Engineer: The target is an ester cyclase from Chloroflexota, or possibly one domain of it: MALWRSLSIEQNKAIARRSFEELWNQGNLAVVDETFAGDFVGHGPPNPLFPTGDYHGHEGQKQLVTMYRSAFPDGNFTIKDVVAAGDKVVTRWVVRGTHQGAMGDLPPTGKSVTFSGITIARFAGGKYAEDWHNWETLGLMQQLGVVPAPGQ

The starting design is a 91-residue minibinder: SEEFRRQATDKEEKEQIFKSLMELRRKSVGDAELEALLDEVQALIDLMEDLADAAEEGSTPAIEAEFVQAHRRMKELLDELKAKVRERQAQ

Where do they meet?

Analyst: The binder's second and third helices cover a helix near the target's N-terminus, which presents L3, W4, R5, L7, S8 and Q11. The site extends to the target's R18, E22, E34 and G125 to K127. All structures and outcomes here come from a prediction model, not from measurement, and real binding may differ.

Engineer: What happens with A to I at position 8, together with Q to K at position 42?

Analyst: Predicted affinity decreases sharply. The binder's A8, in its first helix, only grazes the target's L3 and W4, while Q42, in its third, hydrogen bonds to the target's Q11 and rests on G125. Lysine cannot accept a hydrogen bond as glutamine can, but the mutant has no reliable placement and either mutation could be responsible.

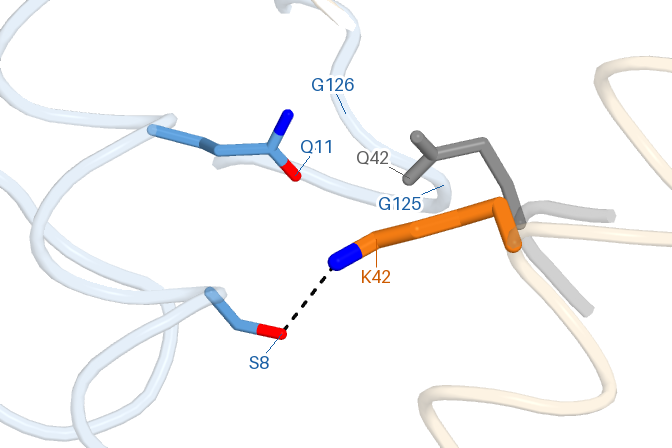
Q to K at position 42 near the target's S8, Q11, G125 and G126, with the old side chain gray, the new one orange and target residues blue. Dashes in these pictures mark polar contacts in a single prediction; the text goes by what most predictions agree on, which may be fewer bonds.

Engineer: And E to Q at position 13, in the second helix?

Analyst: This is expected to reduce affinity. The glutamate lies against the target's W4. Glutamine keeps the shape and drops the charge, yet the complex becomes uncertain, and the contacts do not say why.

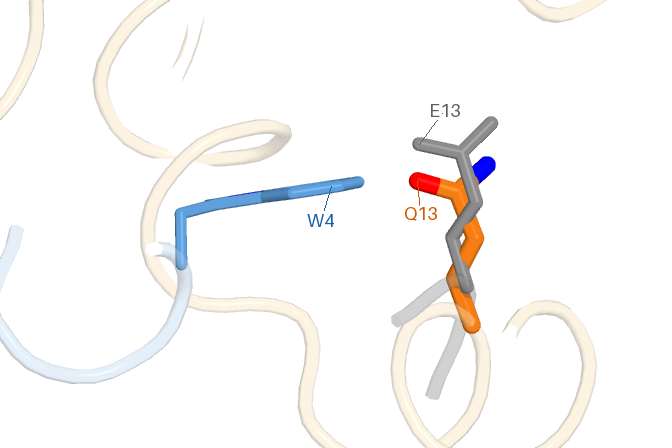
E to Q at position 13 beside the target's W4.

Engineer: How about D to Q at position 53, in the third helix?

Analyst: Predicted affinity decreases. The aspartate forms a salt bridge with the target's R5, whereas neutral glutamine merely touches it, so the charge probably matters. The binder's E56 also stops packing against the target's A2.

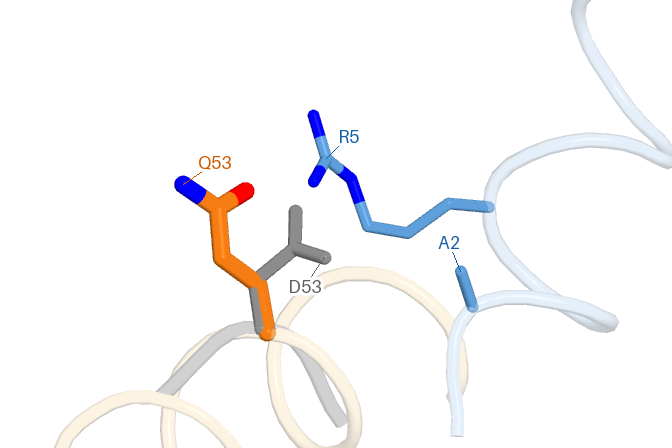
D to Q at position 53 with the target's A2 and R5.

Engineer: What does K to I at position 11 do?

Analyst: It is expected to reduce affinity. The lysine, early in the second helix, packs against the target's L3. Isoleucine might seem a natural partner for leucine, but the mutant has no dependable pose to explain the loss.

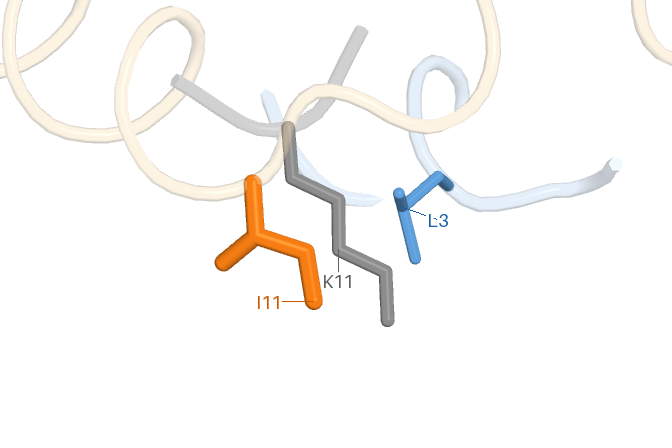
K to I at position 11 next to the target's L3.

Engineer: And E to F at position 56?

Analyst: Predicted affinity decreases. This third-helix glutamate touches the target's A2 and hydrogen bonds to its backbone. A phenyl ring cannot make that bond and may be too bulky here, though the mutant's placement is too uncertain to tell.

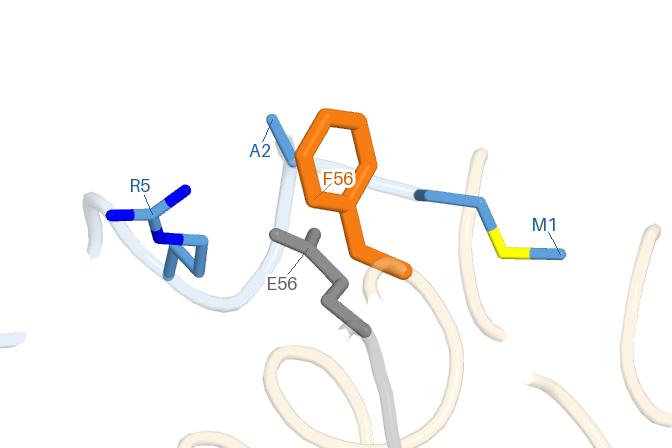
E to F at position 56 near the target's M1, A2 and R5.

Engineer: What about K to A at position 14?

Analyst: Predicted affinity increases substantially, and this mutant becomes the parent sequence. The second-helix lysine lies across the target's L3 and L7 and hydrogen bonds to S6. Alanine gives up that bond and sits against L3 and W4. The binder's E15 now reaches the target's L7, and its F18 shifts from the target's E10 and A14 toward W4 and S8. Removing the long side chain seems to let the helices nest better around the tryptophan.

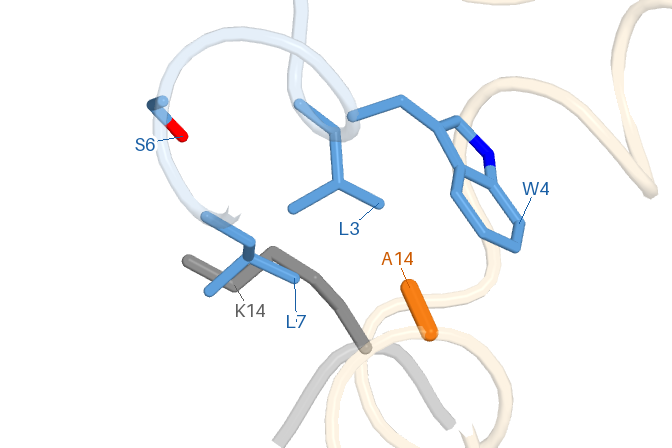
K to A at position 14 with the target's L3, W4, S6 and L7.

Engineer: On that parent sequence, what does A to R at position 8 do?

Analyst: A large decrease in affinity is predicted. Alanine brushes the target's L3 and W4, but arginine finds no stable partner. Some contacts form elsewhere, yet the binder's Q7 loses its backbone hydrogen bond to W4, and its A14 leaves L3 and W4. A bulky residue here may unsettle that end of the interface.

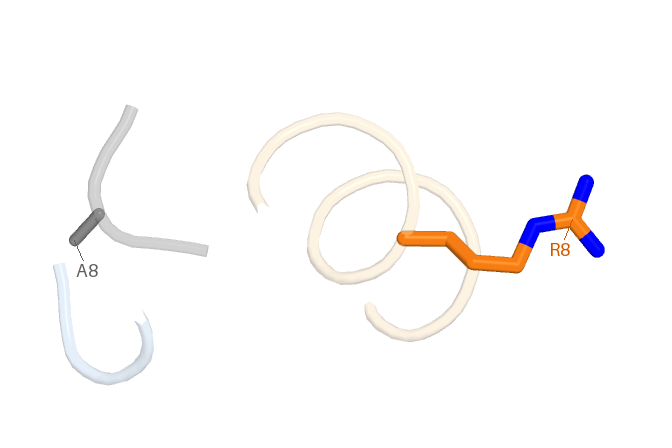
A to R at position 8, with the old binder laid onto the new pose and no target residue close enough to draw.

Engineer: Suppose we pair D to Y at position 10 with F to Y at position 18?

Analyst: The pair is expected to reduce affinity greatly. The binder's D10, in a loop, hardly reaches the target's L3, while F18, in the second helix, nestles among the target's W4, L7, S8 and Q11. The mutant cannot be placed with confidence, and this pairing does not separate the effects.

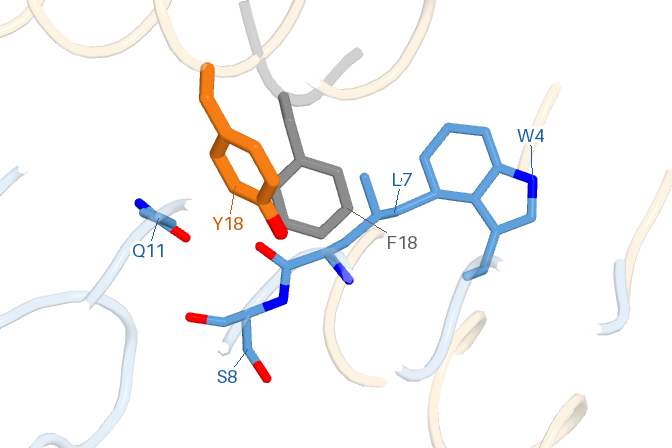
F to Y at position 18 among the target's W4, L7, S8 and Q11.

Engineer: And F to Y at position 18 alone?

Analyst: Predicted affinity again decreases steeply. Tyrosine keeps the same target neighbors and even hydrogen bonds to the backbone of W4, but the binder's A14 loses the target's L3. The hydroxyl may cost more to bury and accommodate than its bond repays.

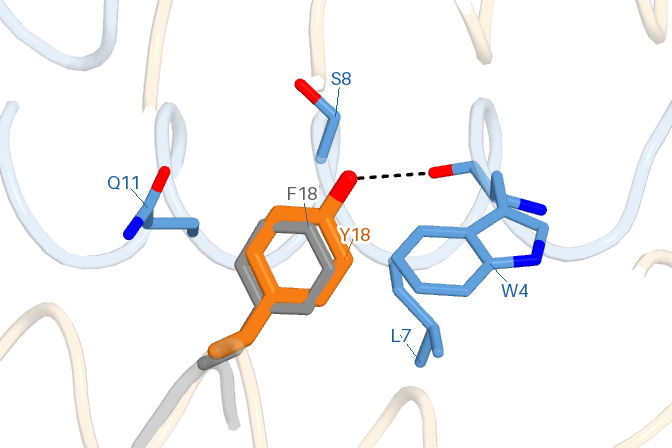
The single mutation F to Y at position 18 with the target's W4, L7, S8 and Q11.

Engineer: What about E to M at position 49 with D to M at position 53?

Analyst: Together they are expected to reduce affinity. Both third-helix acids form salt bridges with the target's R5, and E49 also packs on W4 and hydrogen bonds to S8. The methionines still touch those residues but offer no charge. The binder's D50 loses its own bridge to R5, and its F67 leaves W4. New contacts with the target's M1 apparently do not make up for stripping the arginine of its acidic partners.

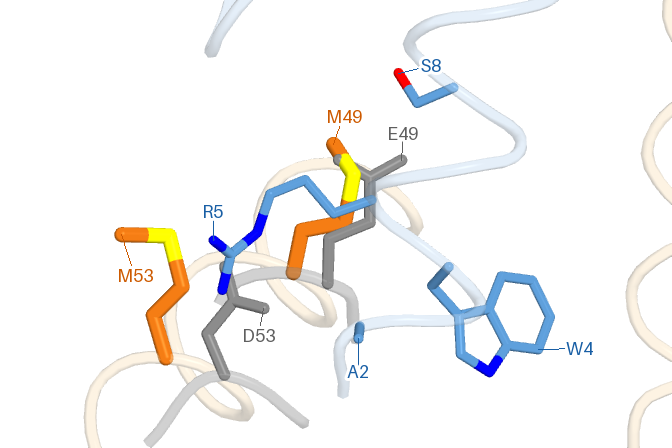
E to M at position 49 and D to M at position 53 near the target's A2, W4, R5 and S8.

Engineer: And L to A at position 38 with E to V at position 49?

Analyst: Predicted affinity increases markedly, making this the new parent sequence. Position 38 has no steady target contact with either side chain. Valine trades the glutamate's polar bonds for compact packing against the target's W4, R5 and S8, while the binder's D50 and D53 still pair with R5. The binder's Q42 and R26 also regain bonds to the target's Q11 and E22, respectively. Valine is the more direct explanation, but position 38 could act through the fold, so neither gets sole credit.

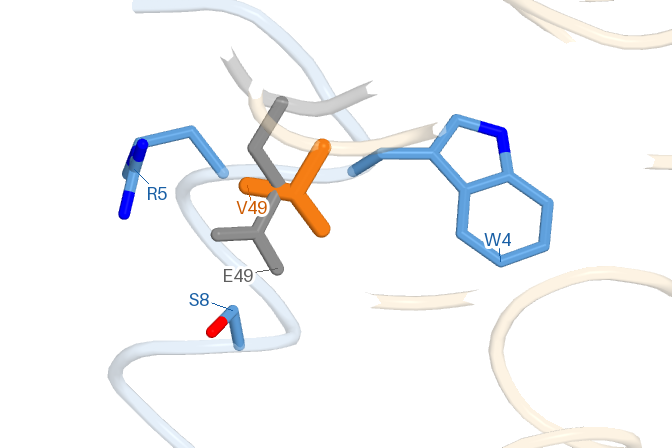
E to V at position 49 against the target's W4, R5 and S8.

Engineer: From there, what about F to Y at position 18 with V to I at position 49?

Analyst: Predicted affinity decreases. Tyrosine keeps the phenylalanine's contacts, but isoleucine holds only the target's W4 and R5, losing S8. The binder's Q42 lets go of the target's Q11 and G126. Since tyrosine is unfavorable alone in the earlier parent sequence, isoleucine cannot be judged from this.

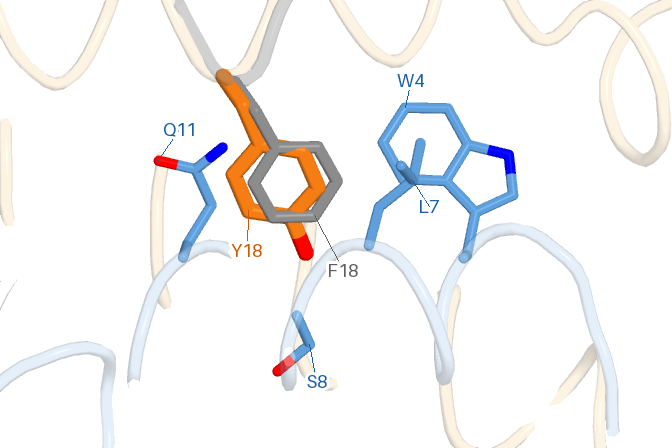
F to Y at position 18 surrounded by the target's W4, L7, S8 and Q11.

Engineer: How does R to H at position 25 fare alongside A to Y at position 52?

Analyst: The combination is expected to reduce affinity. The binder's R25 sits near the target's like-charged K127, and histidine should ease that repulsion, but makes little contact. Tyrosine packs against the target's A2 and W4, which alanine only skims. Meanwhile the binder's Q7 and I17 lose W4, and its R26 loses the target's E22. Those losses may outweigh the new contacts, though either mutation could cause them.

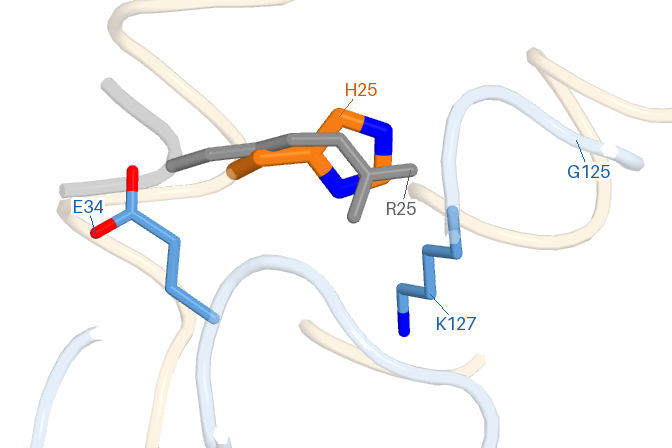
R to H at position 25 near the target's E34, G125 and K127.

Engineer: And D to L at position 10?

Analyst: Predicted affinity decreases. Both side chains only graze the target's L3, but the binder's Q7, I17 and I45 lose their hold on W4. Aspartate often stabilizes the start of a helix, so it may help position this loop and the second helix.

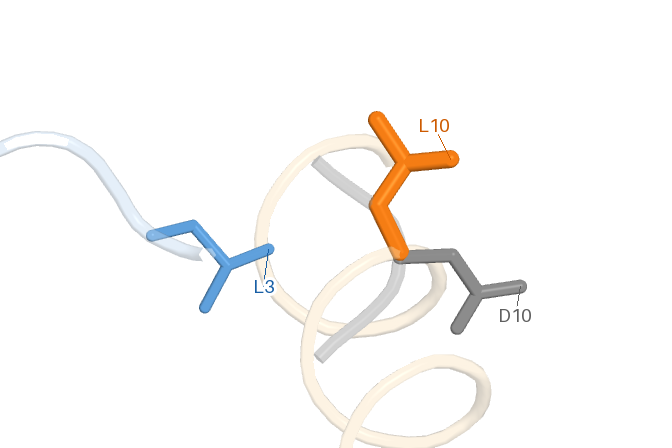
D to L at position 10 beside the target's L3.

Engineer: What about D to T at position 46 with F to I at position 67?

Analyst: These are expected to reduce affinity. Position 46 barely meets the target's G125 either way. The binder's F67, in the fourth helix, packs against the target's W4, whereas isoleucine touches M1 instead. The binder's V49 also loses the target's S8. Losing an aromatic partner for the tryptophan is a plausible cause, but it is not isolated.

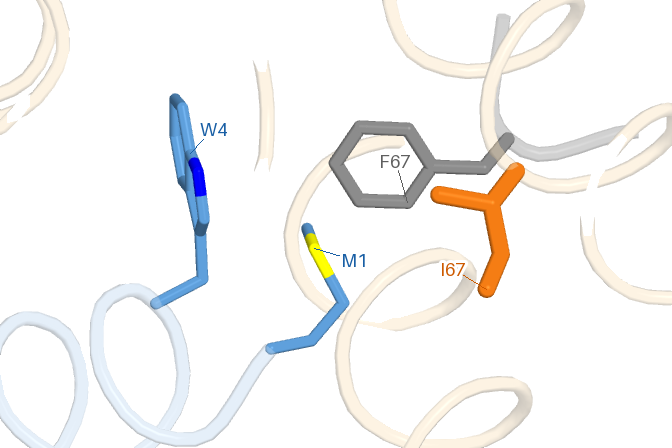
F to I at position 67 with the target's M1 and W4.

Engineer: And E to A at position 56?

Analyst: Predicted affinity is essentially unchanged, and the parent sequence stays. Alanine loses the glutamate's contact with the target's A2, so that contact seems dispensable here. This suggests that the earlier phenylalanine's problem is its bulk.

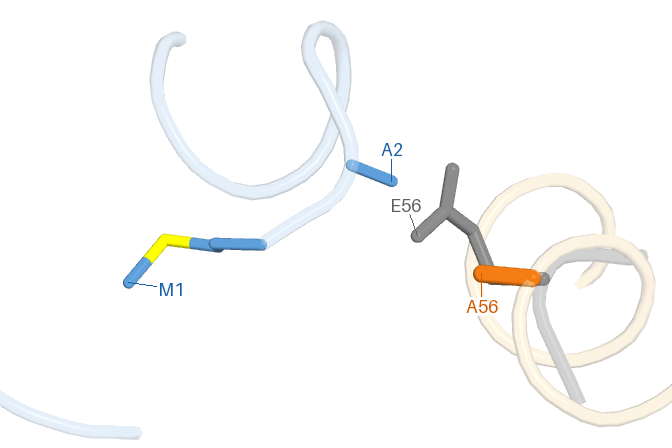
E to A at position 56 near the target's M1 and A2.

Engineer: Which design comes out best overall?

Analyst: The one carrying K to A at position 14, L to A at position 38 and E to V at position 49. Its modelled interface is confident, and its predicted affinity is far above the starting design's: SEEFRRQATDKEEAEQIFKSLMELRRKSVGDAELEALADEVQALIDLMVDLADAAEEGSTPAIEAEFVQAHRRMKELLDELKAKVRERQAQ

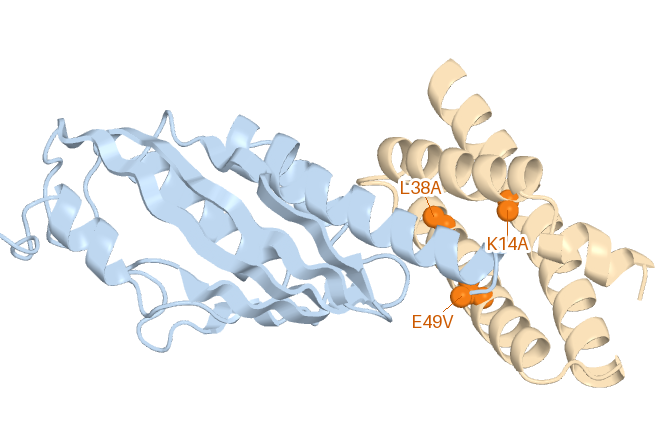
The final complex, with the target pale blue, the binder pale orange and the side chains that differ from the start as orange spheres.

Engineer: So what does this target want from a binder?

Analyst: The predictions favor a close, largely nonpolar pocket around the target's W4, built from the binder's A14, I17, F18, I45, M48, V49 and F67. They favor a small side chain at 14, phenylalanine over tyrosine at 18, and valine at 49, seen only together with alanine at 38. Acids at binder positions 50 and 53 suit the target's R5. Further along, the binder's Q42, D39 and R26 meet the target's Q11, K127 and E22, though none is tested alone.

The predictions also favor keeping the binder's D10, K11 and E13, and avoiding bulk at positions 8 and 56. Mutations that loosen the pocket around W4 tend to reduce predicted affinity, even when they add contacts elsewhere.